# Single substitutions in a minibinder against a general stress protein split barrel

The target was a general stress protein containing an FMN-binding split barrel domain, and the sequence used may represent only one domain. Its binding site spanned a face of β-strands, together with neighbouring helices and loops.

Target sequence: MSLSLEDLSRKMKDIDFAMLATRAKGGAIGSRPMSNNREVDYDGTAWFFTDETAFMVSDMEADSAVNLSYQGKSGLLGHRPFFVAVEGRAALIRDRTQFEAHWTKGLERWWPQGIQTPGLVLIQVIGERAHYWDGEKEGEILLEGIK

Starting minibinder, 84 residues: MSPELEDALRRVNAAHRRLEGAGGDKAGFERLSLEVLSIWNEIFSIAGFDDDDMPHLLKAFQEADKQPKINGREIFEKVFRRMQ

Structure prediction before any mutation:
Amino acid sequence: MSLSLEDLSRKMKDIDFAMLATRAKGGAIGSRPMSNNREVDYDGTAWFFTDETAFMVSDMEADSAVNLSYQGKSGLLGHRPFFVAVEGRAALIRDRTQFEAHWTKGLERWWPQGIQTPGLVLIQVIGERAHYWDGEKEGEILLEGIK
Amino acid sequence: MSPELEDALRRVNAAHRRLEGAGGDKAGFERLSLEVLSIWNEIFSIAGFDDDDMPHLLKAFQEADKQPKINGREIFEKVFRRMQ
């Protein structure tokens, strides 16, 4: 039986960062860690703040297809870690009202100037399909139809 | 730097190169992204990175993302020097 979205969200909550993969012009794929905001439960959409000058911003403006992947801790006694790869699409937001709506206090550690940070961009990663590995079990969750 | 960490840094660089060369292969996009993720988690574990180190790591990646090729060793060394 596949995980529910609630089960997936619970497993993702303890993960410190995700890897966001974007497709550069010419087909090359770039990947970098993004801070997972553990104050927010995953509901099929992930939110990240970044800087306007990052290559990933221009990548996502040209091709919104992304992969967002997470790795949980290994289970007790060396069990395989939980993995999830989310196939999705990114939207780039530069509206300060939206910055306020998605801001949490812990983000000040990364962004000392807060929502007034010059060049701040909010990435909305809209999940379409999650592919997960939970020990030896593997499954999928369709995310498009539940938002 | 320990031999375990040196090996992990070499492996993460190689993994980034393979990911960058994957092209339009959807299954490779997913698999190689997970491989890169797994090796970075290994590096963080070996190096003892914690929540206080993560903003510096993310900033180092943000700087590196201004280049067409990511250099994992260079990123790690920038963060490691700040930890000292």

The binder laid helix 2 across the target's strands, while helix 3 ran from target Arg109 and Trp110 toward target Phe55. All structures and effects on binding described here were computed by prediction, and none was measured in a laboratory. Each mutant carried one binder substitution and was compared with the template, meaning the best design up to that point.

## 1. Leu37Glu

Upon the Leu37Glu substitution, the complex was predicted to form far less readily. In helix 2, binder Leu37 had rested against target Phe17, Met19, Ser69, Tyr70 and Gln71. The mutant could not be placed reliably on the target, so its contacts were unknown. Burying a charge in this largely hydrophobic patch was probably costly.

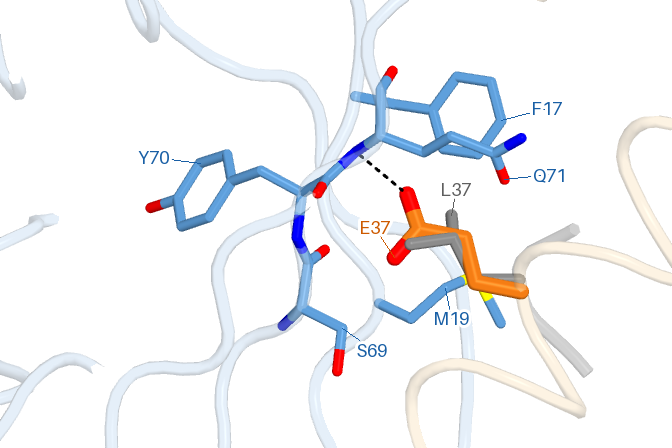
Leu37Glu beside target Phe17, Met19 and Tyr70, with the old side chain gray, the new one orange and target residues blue. In every panel, a dashed line is a polar contact in that particular model; the text follows the consensus of the predictions, so the two can differ.

## 2. Gln67Trp

With Gln67Trp, the binder was predicted to bind the target about as before. Glutamine and tryptophan alike only grazed target Phe55 from this loop position, suggesting that the added ring found little surface to cover. The template was unchanged.

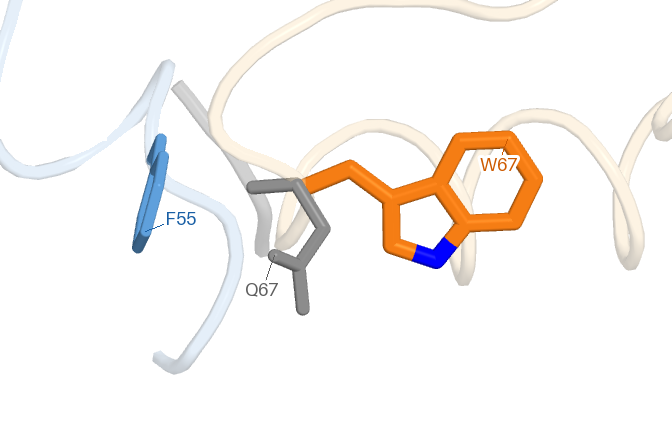
Gln67Trp beside target Phe55.

## 3. Phe29His

Phe29His was a predicted regression from the template. Binder Phe29, in helix 2, had packed against target Ala21, Ile29, Val66 and Asn67, and histidine kept all but Val66. Its more polar ring may have been a poorer match for these mostly aliphatic neighbours.

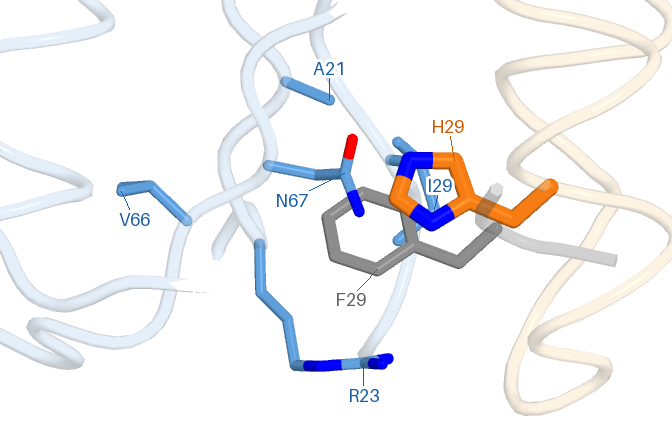
Phe29His with target Ala21, Ile29, Val66 and Asn67.

## 4. Ser33Trp

Upon the Ser33Trp substitution, the modelled complex formed far less readily. This helix 2 serine had lightly touched target Ala21, Asn67 and Ser69. Tryptophan pressed against target Met19, Leu20, Ala21, Ser31 and Ser69 and hydrogen-bonded to Asn67 and Ser69. Nearby binder Phe29 and Glu30 lost some packing, suggesting that the bulk disturbed the seating of the helix.

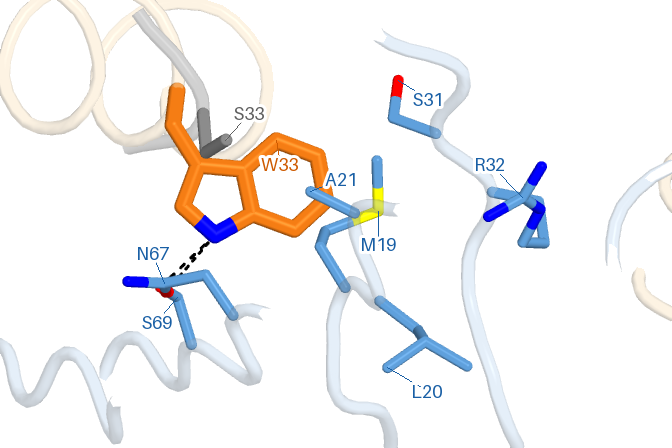
Ser33Trp with target Met19, Ala21, Asn67 and Ser69.

## 5. Leu37Ser

Carrying Leu37Ser, the binder was expected to bind less readily. Of the leucine's target partners, serine retained only Met19. New contacts elsewhere, including a salt bridge from binder Asp51 to target Arg38, did not compensate. Like the glutamate mutant, this pointed to a need for hydrophobic bulk here.

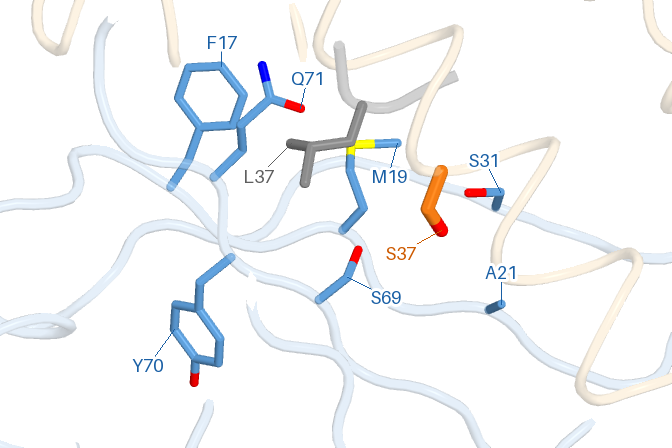
Leu37Ser with target Phe17, Met19, Ser69, Tyr70 and Gln71.

## 6. Ser38Asn

Ser38Asn represented a computed step back from the template. Serine, in helix 2, had barely reached target Gln71 and Phe83, whereas asparagine hydrogen-bonded to Gln71 through both backbone and side chain. However, binder Leu19, Phe29 and Asn41 lost packing against target Ile29, Val66 and Gln71, respectively, which may have outweighed those bonds.

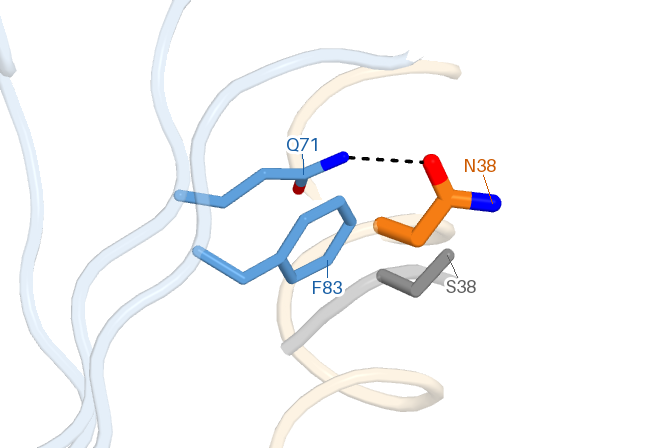
Ser38Asn beside target Gln71 and Phe83.

## 7. His16Tyr

After His16Tyr, the complex was predicted to form about as readily. Both rings made only marginal contact from helix 1 to target Ser31. Packing gained and lost elsewhere appeared to balance, and the substitution was not retained.

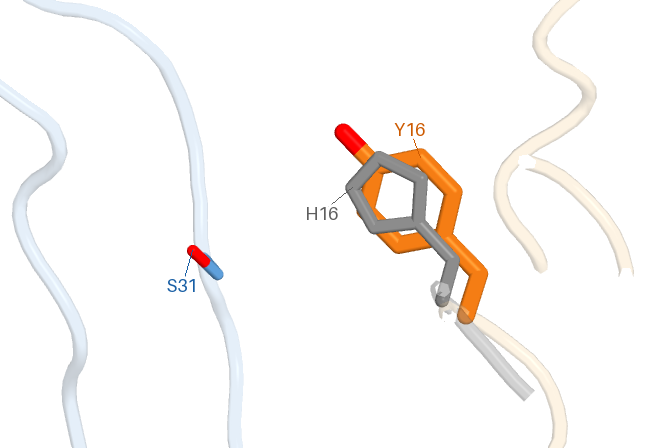
His16Tyr beside target Ser31.

## 8. Ser33Tyr

With Ser33Tyr, the binder was predicted to bind far less readily. Unlike the small serine, tyrosine packed against target Met19, Ala21, Asn67 and Ser69 and hydrogen-bonded to the strand backbone. Binder Phe29 and Glu30 again lost packing. Both aromatic mutants thus suggested that there was too little room beneath helix 2 for a ring.

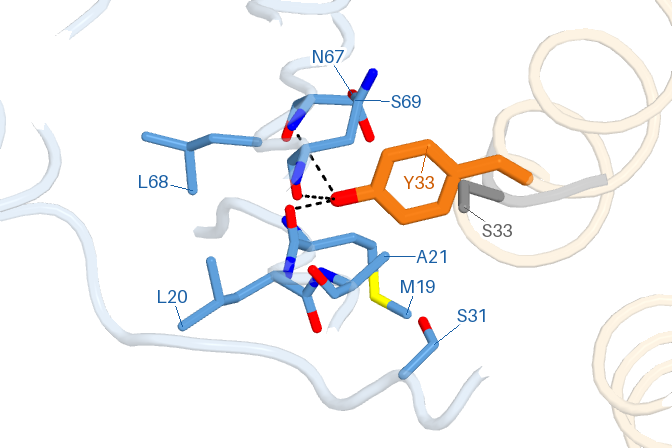
Ser33Tyr with target Met19, Leu20, Ala21, Asn67 and Ser69.

## 9. Lys66Phe

Lys66Phe fell below the template in predicted binding. The lysine, at the end of helix 3, had skimmed target Thr53 and Phe55, whereas phenylalanine lay against target Asp51, Thr53 and Ala54. Exchanging a positive charge for a nonpolar ring may have been unfavourable beside this acidic, partly polar surface.

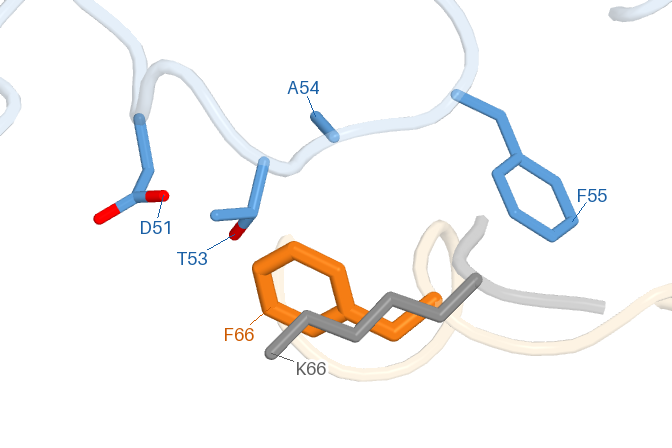
Lys66Phe with target Asp51, Thr53, Ala54 and Phe55.

## 10. Lys66Leu

Upon the Lys66Leu substitution, the complex was expected to form less readily. Leucine packed against target Thr53, which lysine had only brushed. Neither hydrophobic replacement benefited from closer contact, consistent with a role for the lysine's charge. The starting design remained the template.

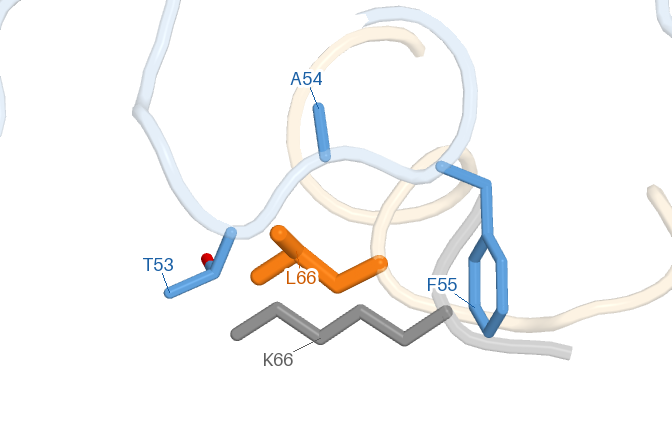
Lys66Leu with target Thr53, Ala54 and Phe55.

## 11. Pro55Phe

Carrying Pro55Phe, the binder was predicted to bind far more readily, and this mutant became the template. Both residues packed from helix 3 against target Arg109 and Trp110. The phenyl ring probably covered the arginine and indole surfaces better, and removing proline may also have steadied the helix. Elsewhere, binder Gly23 gained a backbone hydrogen bond with target Gly27, while binder Lys26 and Phe29 gained packing against target Glu87 and Arg23, respectively.

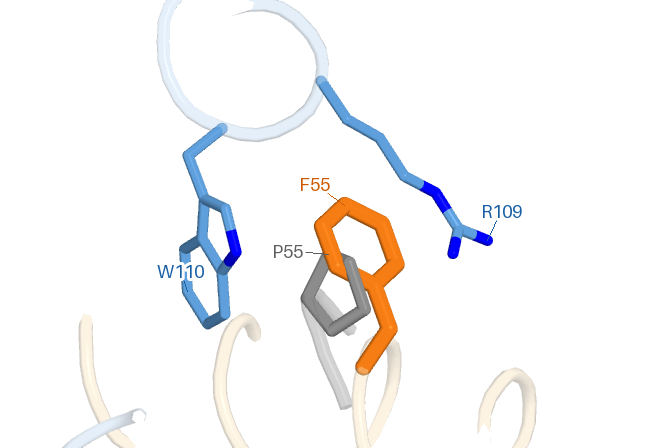
Pro55Phe beside target Arg109 and Trp110.

## 12. Trp40Met

Trp40Met was a modelled regression from the new template. At this helix 2 position, methionine kept the tryptophan's contacts with target Phe17 and Met19 and added Pro33. However, the backbone bond of binder Gly23 was lost, as was the packing of binder Pro68 against target Phe55. The rigid indole may have supported the overall fit better than a flexible chain.

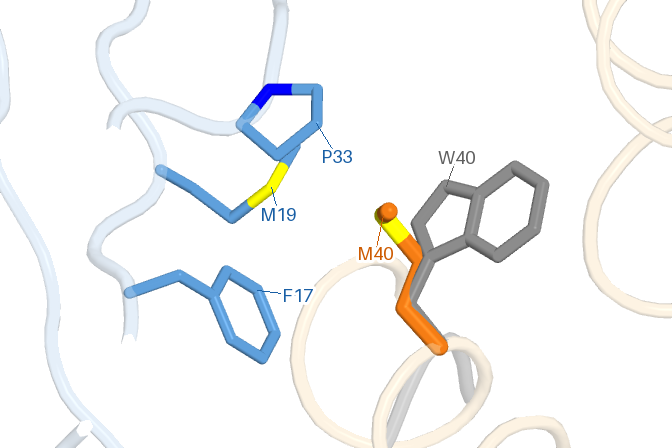
Trp40Met with target Phe17, Met19 and Pro33.

## 13. Pro68Ile

Following Pro68Ile, the complex was predicted to form less readily. The binder's loop proline had rested on target Phe55, which isoleucine scarcely reached. Proline often stacks well on aromatic rings, and its rigidity may have held the loop in place.

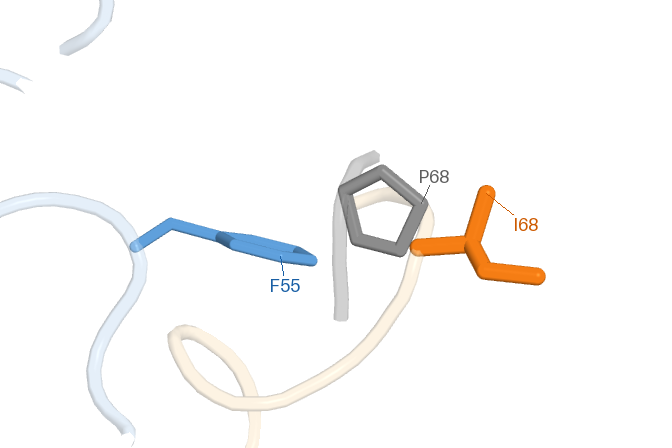
Pro68Ile beside target Phe55.

## 14. Phe29Ile

With Phe29Ile, the binder was expected to bind more readily, and the substitution joined Pro55Phe in the template. Isoleucine kept contact with target Ile29 and Asn67 but gave up Ala21, Thr22, Arg23 and Val66. Binder Gly23 and Gly24 lost hydrogen bonds, while new ones linked binder His16 to target Ser31 and the backbones of binder Glu20 and target Ile29. A smaller side chain that, unlike histidine, remained hydrophobic may have let helix 1 settle closer.

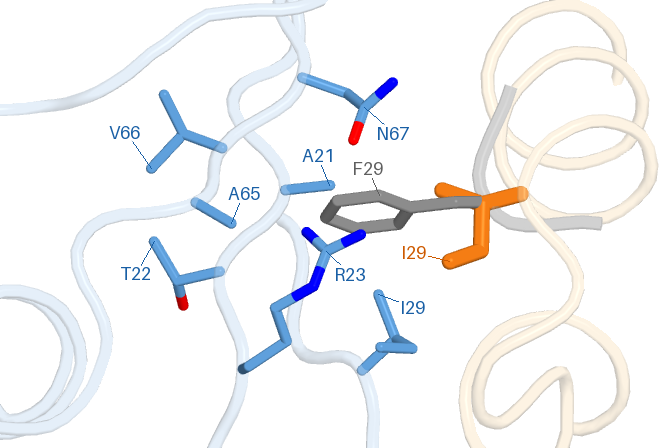
Phe29Ile with target Ala21, Arg23, Ile29, Val66 and Asn67.

## 15. Phe55Ile

Binder Phe55Ile marked a predicted decline from the template. Isoleucine still contacted target Arg109 and Trp110, although binder His16, Leu34 and Asp65 lost some packing. Because phenylalanine outperformed both proline and isoleucine, its advantage probably involved the aromatic ring itself, beyond the removal of proline.

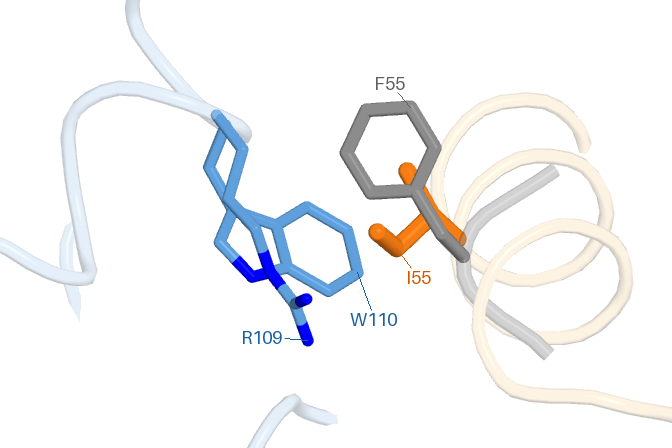
Phe55Ile beside target Arg109 and Trp110.

## 16. Asp65Ile

Upon the Asp65Ile substitution, the modelled complex formed about as readily, and the template was kept. This helix 3 position lost its salt bridge to target Arg32 and its side-chain hydrogen bonds to the backbone of target Phe55 and Met56. Isoleucine preserved the main-chain bond with target Phe55 and packed against Arg32, Ala54 and Met56, so nonpolar contact may have offset the losses.

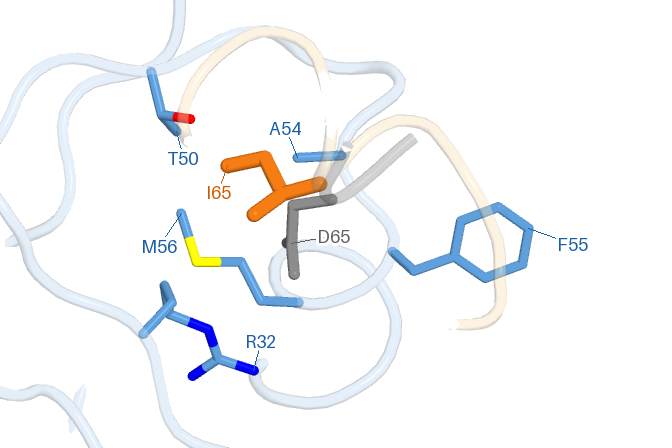
Asp65Ile with target Arg32, Ala54, Phe55 and Met56.

## 17. Pro68Val

Bearing Pro68Val, the binder was predicted to bind less readily. Like isoleucine, valine made only glancing contact with target Phe55, where proline had packed. This supported the inference that β-branched residues could not reproduce the proline's fit.

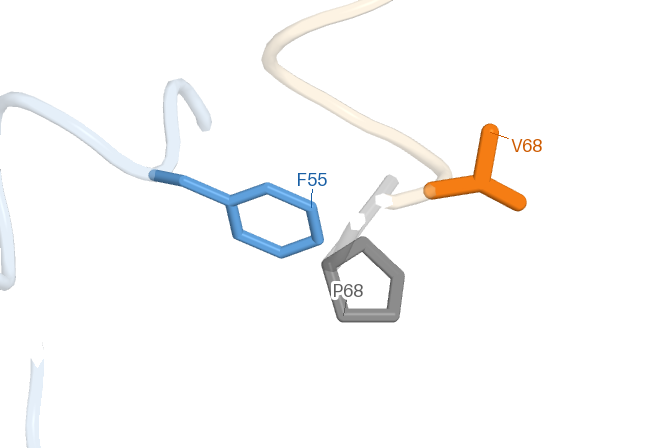
Pro68Val beside target Phe55, with the old binder superimposed on the new pose.

## 18. Ser38Lys

Ser38Lys brought essentially no predicted change from the template and was not retained. Serine had lain at the fringe of target Gln71 and Phe83, and lysine merely brushed Gln71. Unlike asparagine, the flexible lysine appeared to fit without disturbing other contacts.

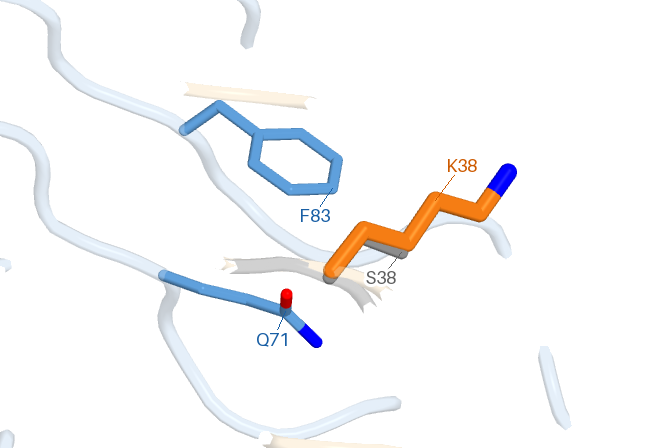
Ser38Lys beside target Gln71 and Phe83.

## Final design and target preferences

The best design combined Pro55Phe and Phe29Ile. It was predicted to bind far better than the starting design, with a confidently modelled interface.

Final sequence: MSPELEDALRRVNAAHRRLEGAGGDKAGIERLSLEVLSIWNEIFSIAGFDDDDMFHLLKAFQEADKQPKINGREIFEKVFRRMQ

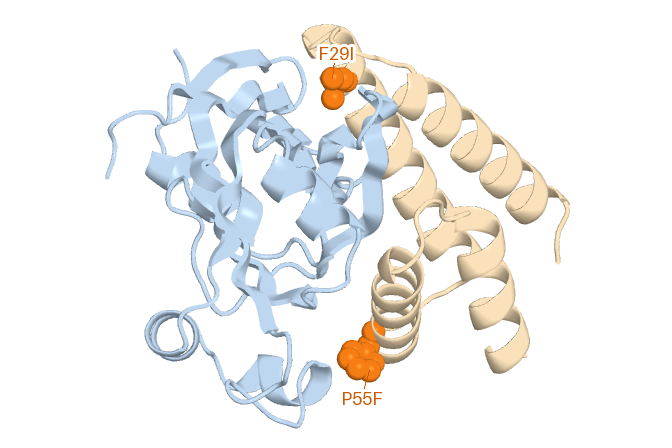
The final complex, with the target pale blue, the binder pale orange and the substituted binder side chains Ile29 and Phe55 as orange spheres.

Along helix 2, the predictions favoured hydrophobic side chains sized to the target's strands: isoleucine at binder position 29 against target Ile29 and Asn67, leucine at 37 over target Phe17 and Met19, and tryptophan at 40 beside target Met19. The small serine was preferred at 33. In helix 3 and the following loop, they favoured an aromatic ring at binder position 55 against target Arg109 and Trp110, lysine at 66 near target Asp51, and proline at 68 on target Phe55.

Binder positions 16, 65 and 67 tolerated the replacements tried, as position 38 did lysine. The predictions argued against large aromatics at 33, polar or charged residues at 37, histidine at 29, asparagine at 38, methionine at 40, hydrophobic residues at 66 and β-branched residues at 68, even where such changes added contacts.